The target was 50S ribosomal protein L30e from Nitrososphaerota.

Target sequence: MKVLEKVIRDAVAADKYKSGVKEVLQSVKGTKLIIVSKSIDSADRAKLEEQAKAANVAVYEYHGTSVQLGKLCNKPFRITAIAIKSGTAAEIEAIMAEKEAAAAK

Starting nanobody, numbered sequentially along the chain: QVQLQESGGGLVQAGGSLRLSCAASGNISSFYSVGWYRQAPGKEREFVAGITNGGPSYADSVKGRFTISRDNAKNTVYLQMNSLKPEDTAVYYCAARELFRGRAYWGQGTQVTVSS

This is the structural model for those sequences.
Amino acid sequence: MKVLEKVIRDAVAADKYKSGVKEVLQSVKGTKLIIVSKSIDSADRAKLEEQAKAANVAVYEYHGTSVQLGKLCNKPFRITAIAIKSGTAAEIEAIMAEKEAAAAK
Amino acid sequence: QVQLQESGGGLVQAGGSLRLSCAASGNISSFYSVGWYRQAPGKEREFVAGITNGGPSYADSVKGRFTISRDNAKNTVYLQMNSLKPEDTAVYYCAARELFRGRAYWGQGTQVTVSS
């Protein structure tokens, strides 16, 4: 959770991200991590996962709503999907490892 | 689904080198990353090095000393450890991490001991 917030905040502050399902789909290549809210439509999620798999890009499901993801990104609007263009591989690995630990509970 | 088997651990003097191997029973290219973690007595397991299709990555503590590489034909990942220090002493685990859900498959571990 702490690493996730830092990576998101750093990327947003540096303008190294794309938000919105359409925008993320258009920019999967070169993306470090895709983050989706739980409220994403199942068809959209399937499209994102298919393209992410082809590009070997990890997908992280944020536990909160699209409103909460928007707030995390310091935006006044909902964010259903966001492509993160920055962050180290070690940071991305830590985010995914944290998700594994939470799922084990 | 995938089984991972580490080898190459052992006892080595400080300043020495070891090469760890992680042989996989399945296609490692289907994972987000394959890499190495380590756990010293009384400490939490920590990331050491990983390799994705985008290339290798390293923890700060091992940069310049350790090199990770992948042989897709053999489904094997290697960790070349040079300039070893006593603080590198740990059980080293191979891990293959899925693209989604964050799940990782783990090997049994191999002991690396660096004497002063």

All structures and binding effects described here were predicted by computation, not measured.

The first variant carried L99M in the binder's CDR3. The leucine lay against target K53, N56 and V57 and shared a backbone hydrogen bond with V59. With methionine there, the complex was predicted to be less stable. No reliable pose emerged, but the more flexible side chain may have fitted this loop surface less snugly.

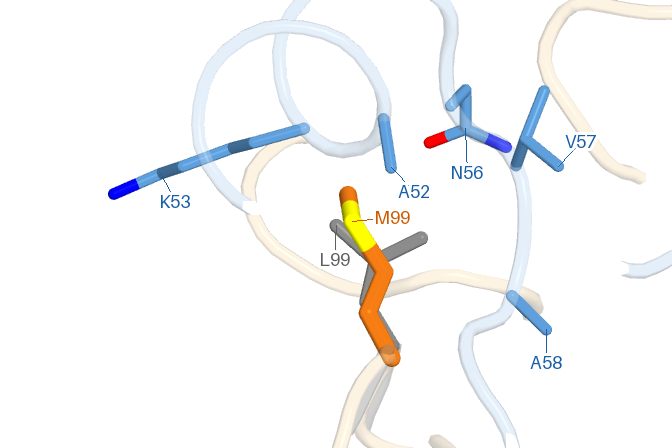
Binder change L99M beside target K53, N56 and V57, with the old side chain gray, the new one orange and target residues blue. Here and below, any dashes link polar atoms that lie close in one sampled model; a bond that most other predictions lack is treated as absent in the text.

T52L, in CDR2, replaced a threonine that only grazed target N56. Given this change, the variant was expected to fall far short of the working design, still the starting sequence, in binding. It could not be placed with confidence. Leucine is larger and lacks a hydroxyl, so it may have crowded the interface or disturbed CDR2.

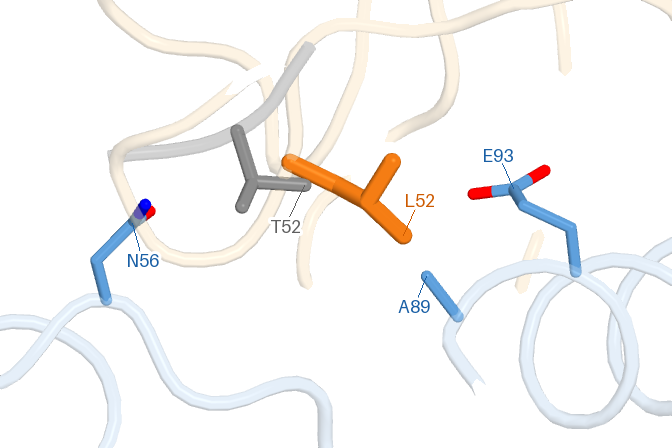
Binder change T52L near target N56, A89 and E93.

F100T removed a CDR3 ring that rested on target E49, K53 and V59. The change was predicted to be strongly affinity-lowering. There was no dependable pose, but threonine was probably too small to cover the valine and the hydrocarbon stems of the two charged residues.

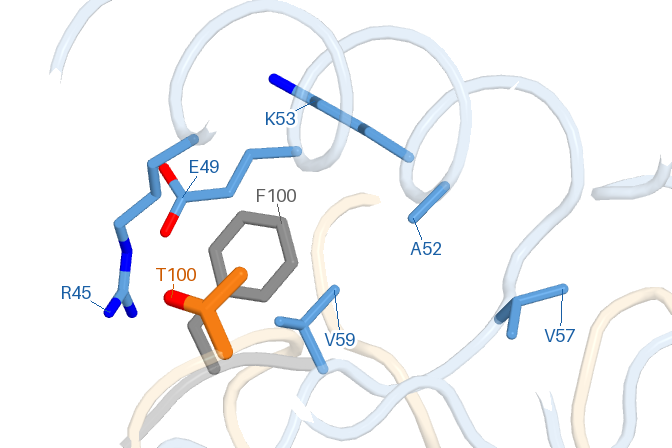
Binder change F100T among target E49, A52, K53 and V59.

The next variant combined S29G in CDR1 with T52L and N53G in CDR2. Binder S29 had no steady contact, T52 brushed target N56, and N53 lay against N56 and made a backbone hydrogen bond to it. Under these changes, predicted binding suffered greatly, and the pose was uncertain. T52L had been damaging alone and might have sufficed; any loosening by the glycines could not be separated from it.

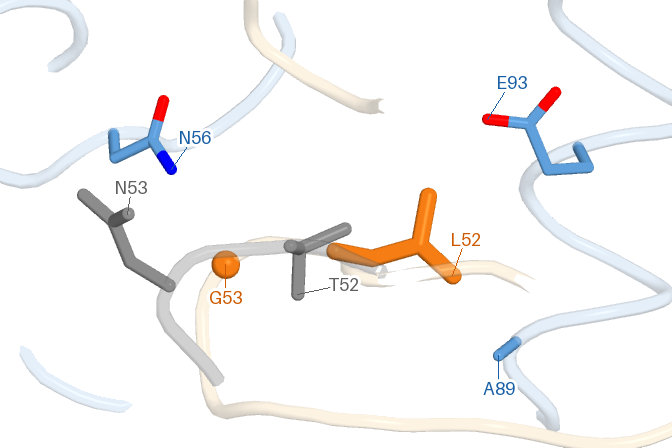
Binder changes T52L and N53G near target N56, A89 and E93.

F100I put a branched hydrocarbon in place of the ring covering target E49, K53 and V59. Once it was made, the modelled interaction was undermined. The contacts could not be assigned, but the loss was smaller than with threonine, suggesting that hydrophobic bulk helped here and that a broad, flat ring served best.

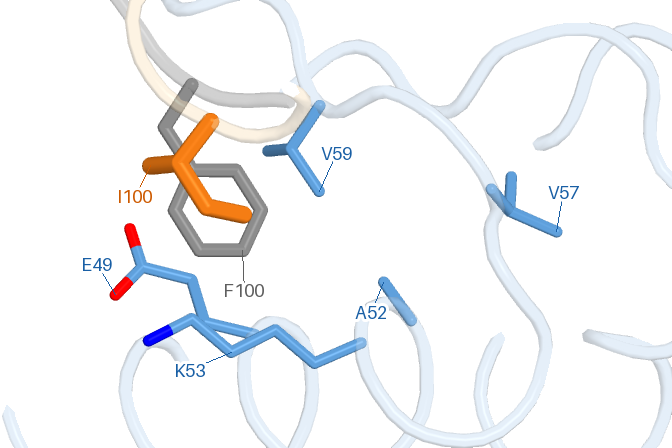
Binder change F100I among target E49, A52, K53 and V59.

E98D shortened a CDR3 glutamate that scarcely reached target M96. By prediction, this variant bound much less strongly, and no trustworthy pose was found. The charge was unchanged, and so slight a contact did not explain the loss. The glutamate may have helped shape the loop.

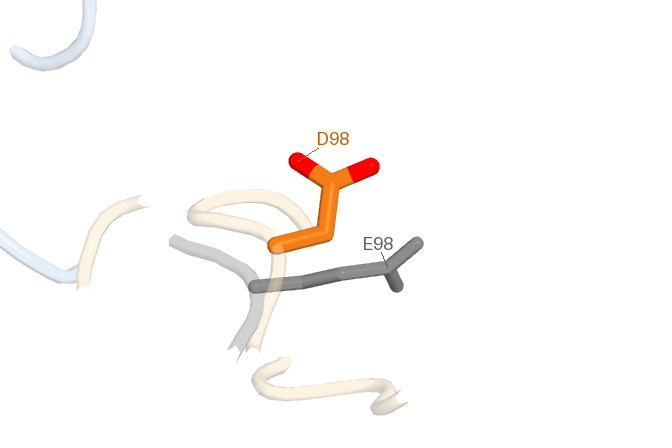
Binder change E98D, with no target residue close enough to be drawn.

G102Y added a large ring where CDR3 skimmed target M96, K99 and E100. With this change, the computed complex was far less stable and had no well-defined arrangement. Glycine takes little room and allows backbone angles that other residues resist, and either property might have mattered here.

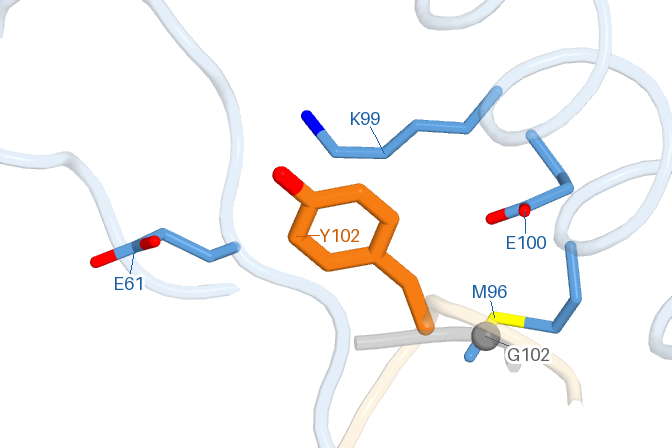
Binder change G102Y near target E61, M96, K99 and E100.

S33Y, in CDR1, replaced a serine that hydrogen-bonded to target E93. The variant was expected to roughly equal the working design in binding, and it was not kept. The tyrosine leaned on E93 without that bond. Binder Y32 gained a hydrogen bond to E93 and traded target I92 for M96, while binder T52 met target A89. However, binder Y37 and N53 lost their hydrogen bonds to target E93 and N56, respectively. Gains and losses apparently cancelled.

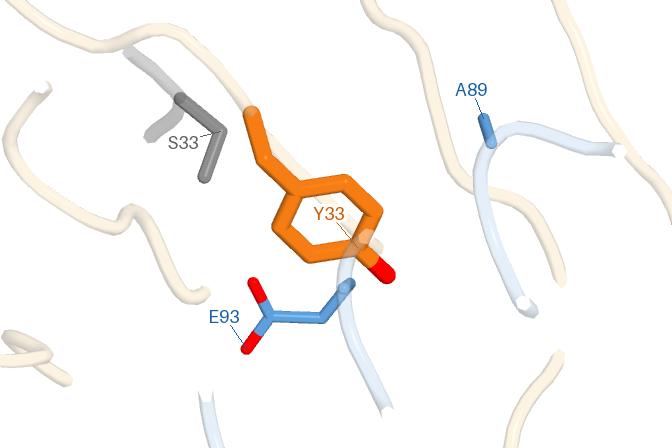
Binder change S33Y beside target A89 and E93.

L99V shortened the CDR3 leucine that lay on target K53, N56 and V57 and paired its backbone with V59. This change was predicted to be strongly affinity-lowering, and it left the pose unresolved. Valine has less reach than leucine or methionine and branches next to the backbone, so it may have compromised both the packing and the pairing.

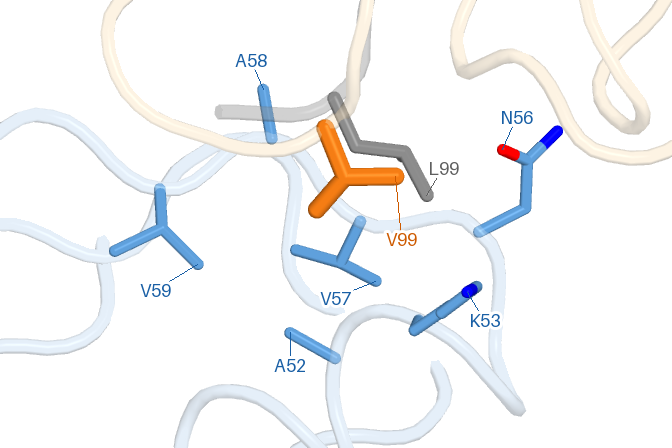
Binder change L99V beside target K53, N56, V57 and V59.

R97Q neutralized a CDR3 arginine that stretched along target E93, M96 and A97 and formed salt bridges with E93 and E100. Predicted binding suffered severely. No reliable contacts were available, but glutamine is shorter and cannot form salt bridges, so it probably left the acidic face of this helix without a key partner.

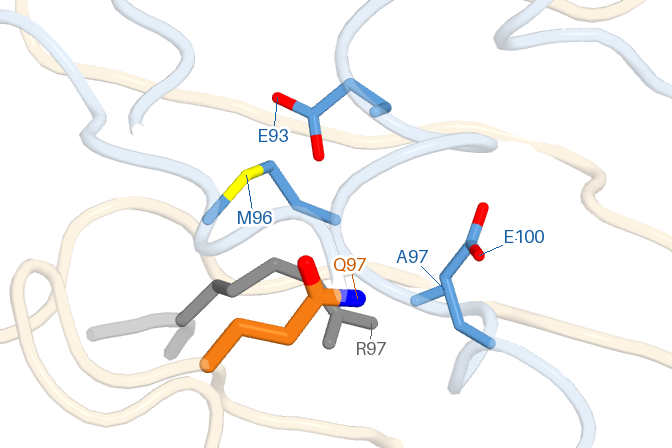
Binder change R97Q facing target E93, M96, A97 and E100.

Y32L, in CDR1, replaced a tyrosine that sat against target A58 and I92. Once it was made, the modelled interaction was strengthened, and this variant became the working design. The leucine touched target A58 and M96, and binder L99 also reached A58, although binder N53 lost its backbone hydrogen bond to target N56. A smaller, wholly nonpolar side chain seemed to suit this hydrophobic patch between loop and helix.

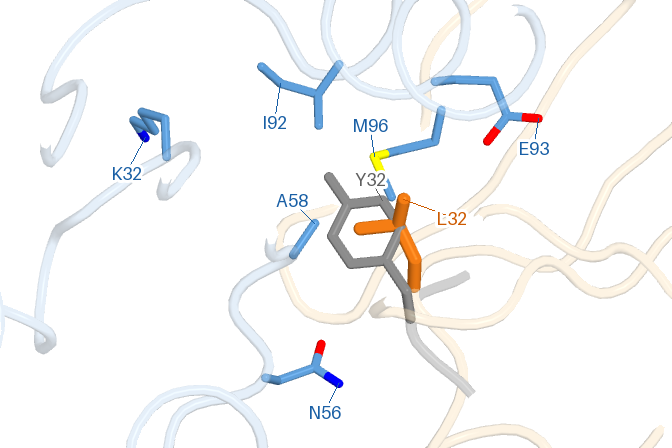
Binder change Y32L among target A58, I92, E93 and M96.

S29E, F31E and L32Y were then made together in CDR1. Binder S29 and F31 only brushed target N56, while L32 rested on target A58 and M96. The variant was predicted to bind less strongly than the working design. The new E31 formed a salt bridge with target K53, but binder E29 and Y32 hardly touched the target. Binder S33 also lost its hydrogen bond to target E93, although the framework and CDR2 gained contacts. An exposed salt bridge may have been poor compensation for that bond and the leucine's packing, but no change was isolated.

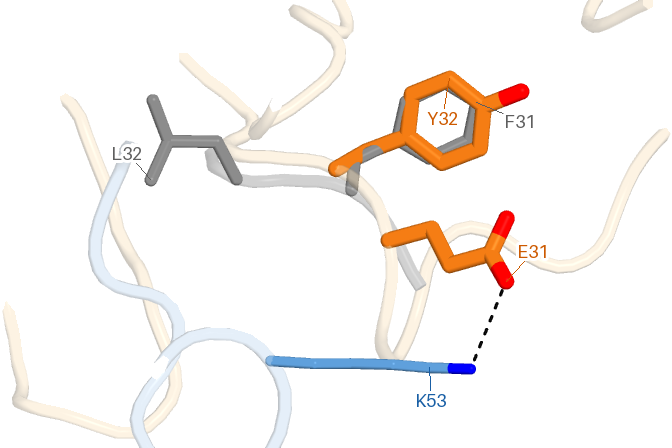
Binder changes L32Y and F31E with target K53, the old binder laid onto the new pose.

Another variant joined S30Y and L32Y in CDR1 with S57D in CDR2. Binder S30 grazed target N56, L32 touched target A58 and M96, and S57 sat against target A90. With these changes, the complex was predicted to be far less stable, and its geometry was uncertain. Restoring tyrosine at position 32 probably contributed. Extra bulk at position 30, or a negative charge near the acidic helix, may have added to the cost.

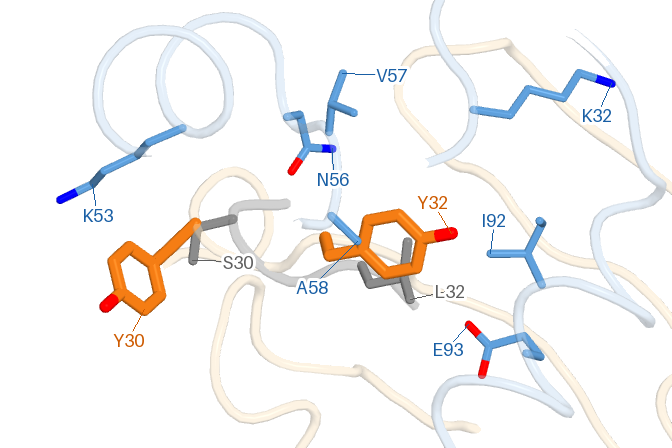
Binder changes L32Y and S30Y near target N56, A58, I92 and E93.

N53S in CDR2 was combined with L99Y and R103S in CDR3. Binder N53 touched and hydrogen-bonded to target N56. Binder L99 covered target K53 and N56 through A58 and paired with the V59 backbone, while binder R103 scarcely reached target E100. Given these changes, the variant was expected to surpass the working design in binding, and all three were carried forward.

Binder Y99 now lay only on target N56, and S53 and S103 barely met the target. Binder S30 gained a backbone hydrogen bond to N56, and binder L32 left target A58 for A89 and E93. The framework's Y37 and F47 lost their contacts with E93. The changed residues' own contacts did not explain the gain. The binder may have settled into a better overall fit, for which no single change could be credited.

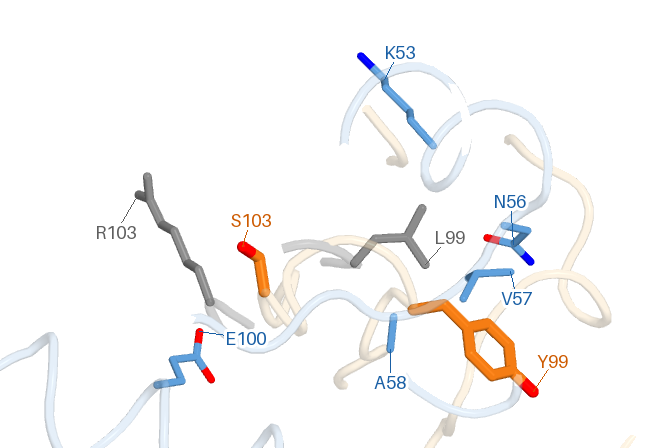
Binder changes L99Y and R103S with target K53, N56, V57, A58 and E100.

R97Y replaced the CDR3 arginine that still bridged target E93 and E100 and lay along M96 and A97. The change was predicted to be strongly affinity-lowering, and no dependable pose resulted. Since neither glutamine nor a large aromatic residue could substitute, the position probably needed a positive charge with a long reach.

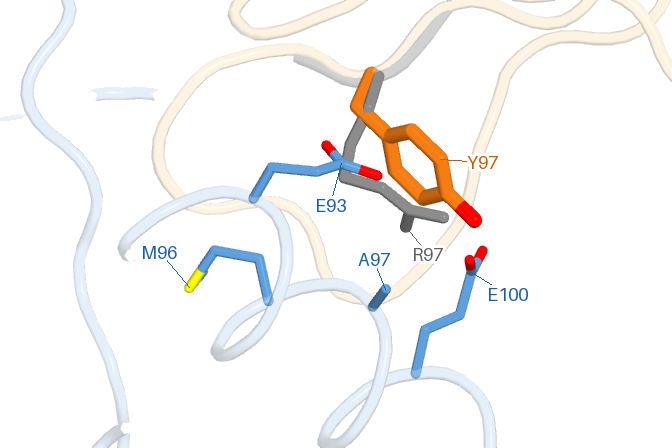
Binder change R97Y with target E93, M96, A97 and E100, the variant laid onto the earlier design's pose.

A104K lengthened a CDR3 residue that made a backbone hydrogen bond to target E100. Predicted binding improved, and the change entered the working design. The lysine formed a salt bridge with E100 in place of that bond. Binder T52 gained contact with target E93, while binder L32 and R97 lost touch with target M96 and A97, respectively. Added charge complementarity with the helix was the likely benefit.

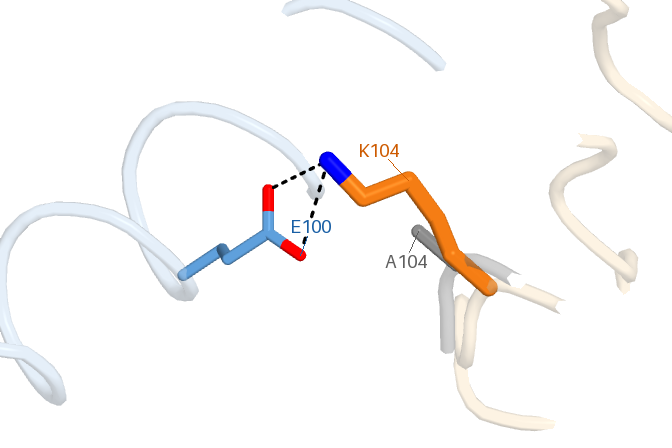
Binder change A104K beside target E100.

That variant was the best overall. It carried Y32L, N53S, L99Y, R103S and A104K, had a confidently modelled interface, and was predicted to bind far better than the starting nanobody.

Final sequence: QVQLQESGGGLVQAGGSLRLSCAASGNISSFLSVGWYRQAPGKEREFVAGITSGGPSYADSVKGRFTISRDNAKNTVYLQMNSLKPEDTAVYYCAAREYFRGSKYWGQGTQVTVSS

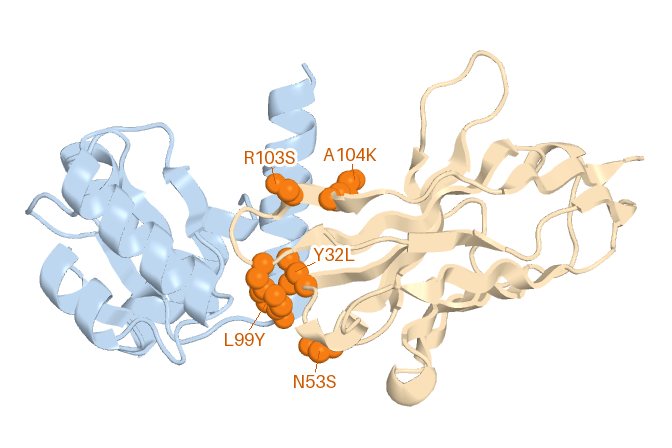
The whole final complex, with the target pale blue, the binder pale orange and side chains that differ from the start as orange spheres.

The predictions favored a binder that met the target's glutamates with long, positive side chains. Binder R97 spanned target E93 and E100, K104 added a salt bridge to E100, and the untested R101 paired with target E49. Binder S33 hydrogen-bonded to E93, although tyrosine did about as well there.

They also favored nonpolar side chains of particular shapes. Leucine was preferred to tyrosine at binder position 32, where it finally lay against target A89, I92 and E93. Phenylalanine was preferred at binder position 100, where it covered target E49, A52, K53 and V59 and paired its backbone with V59. Binder position 99, beside target N56, accepted leucine, or tyrosine in the company of other changes, but fared worse with methionine or valine.

The changes to avoid, by these predictions, were neutralizing binder R97, shrinking F100, putting leucine at T52 or tyrosine at G102, and shortening E98. Those last three residues hardly touched the target when tested, so sparse contact was no assurance that a position was free to change.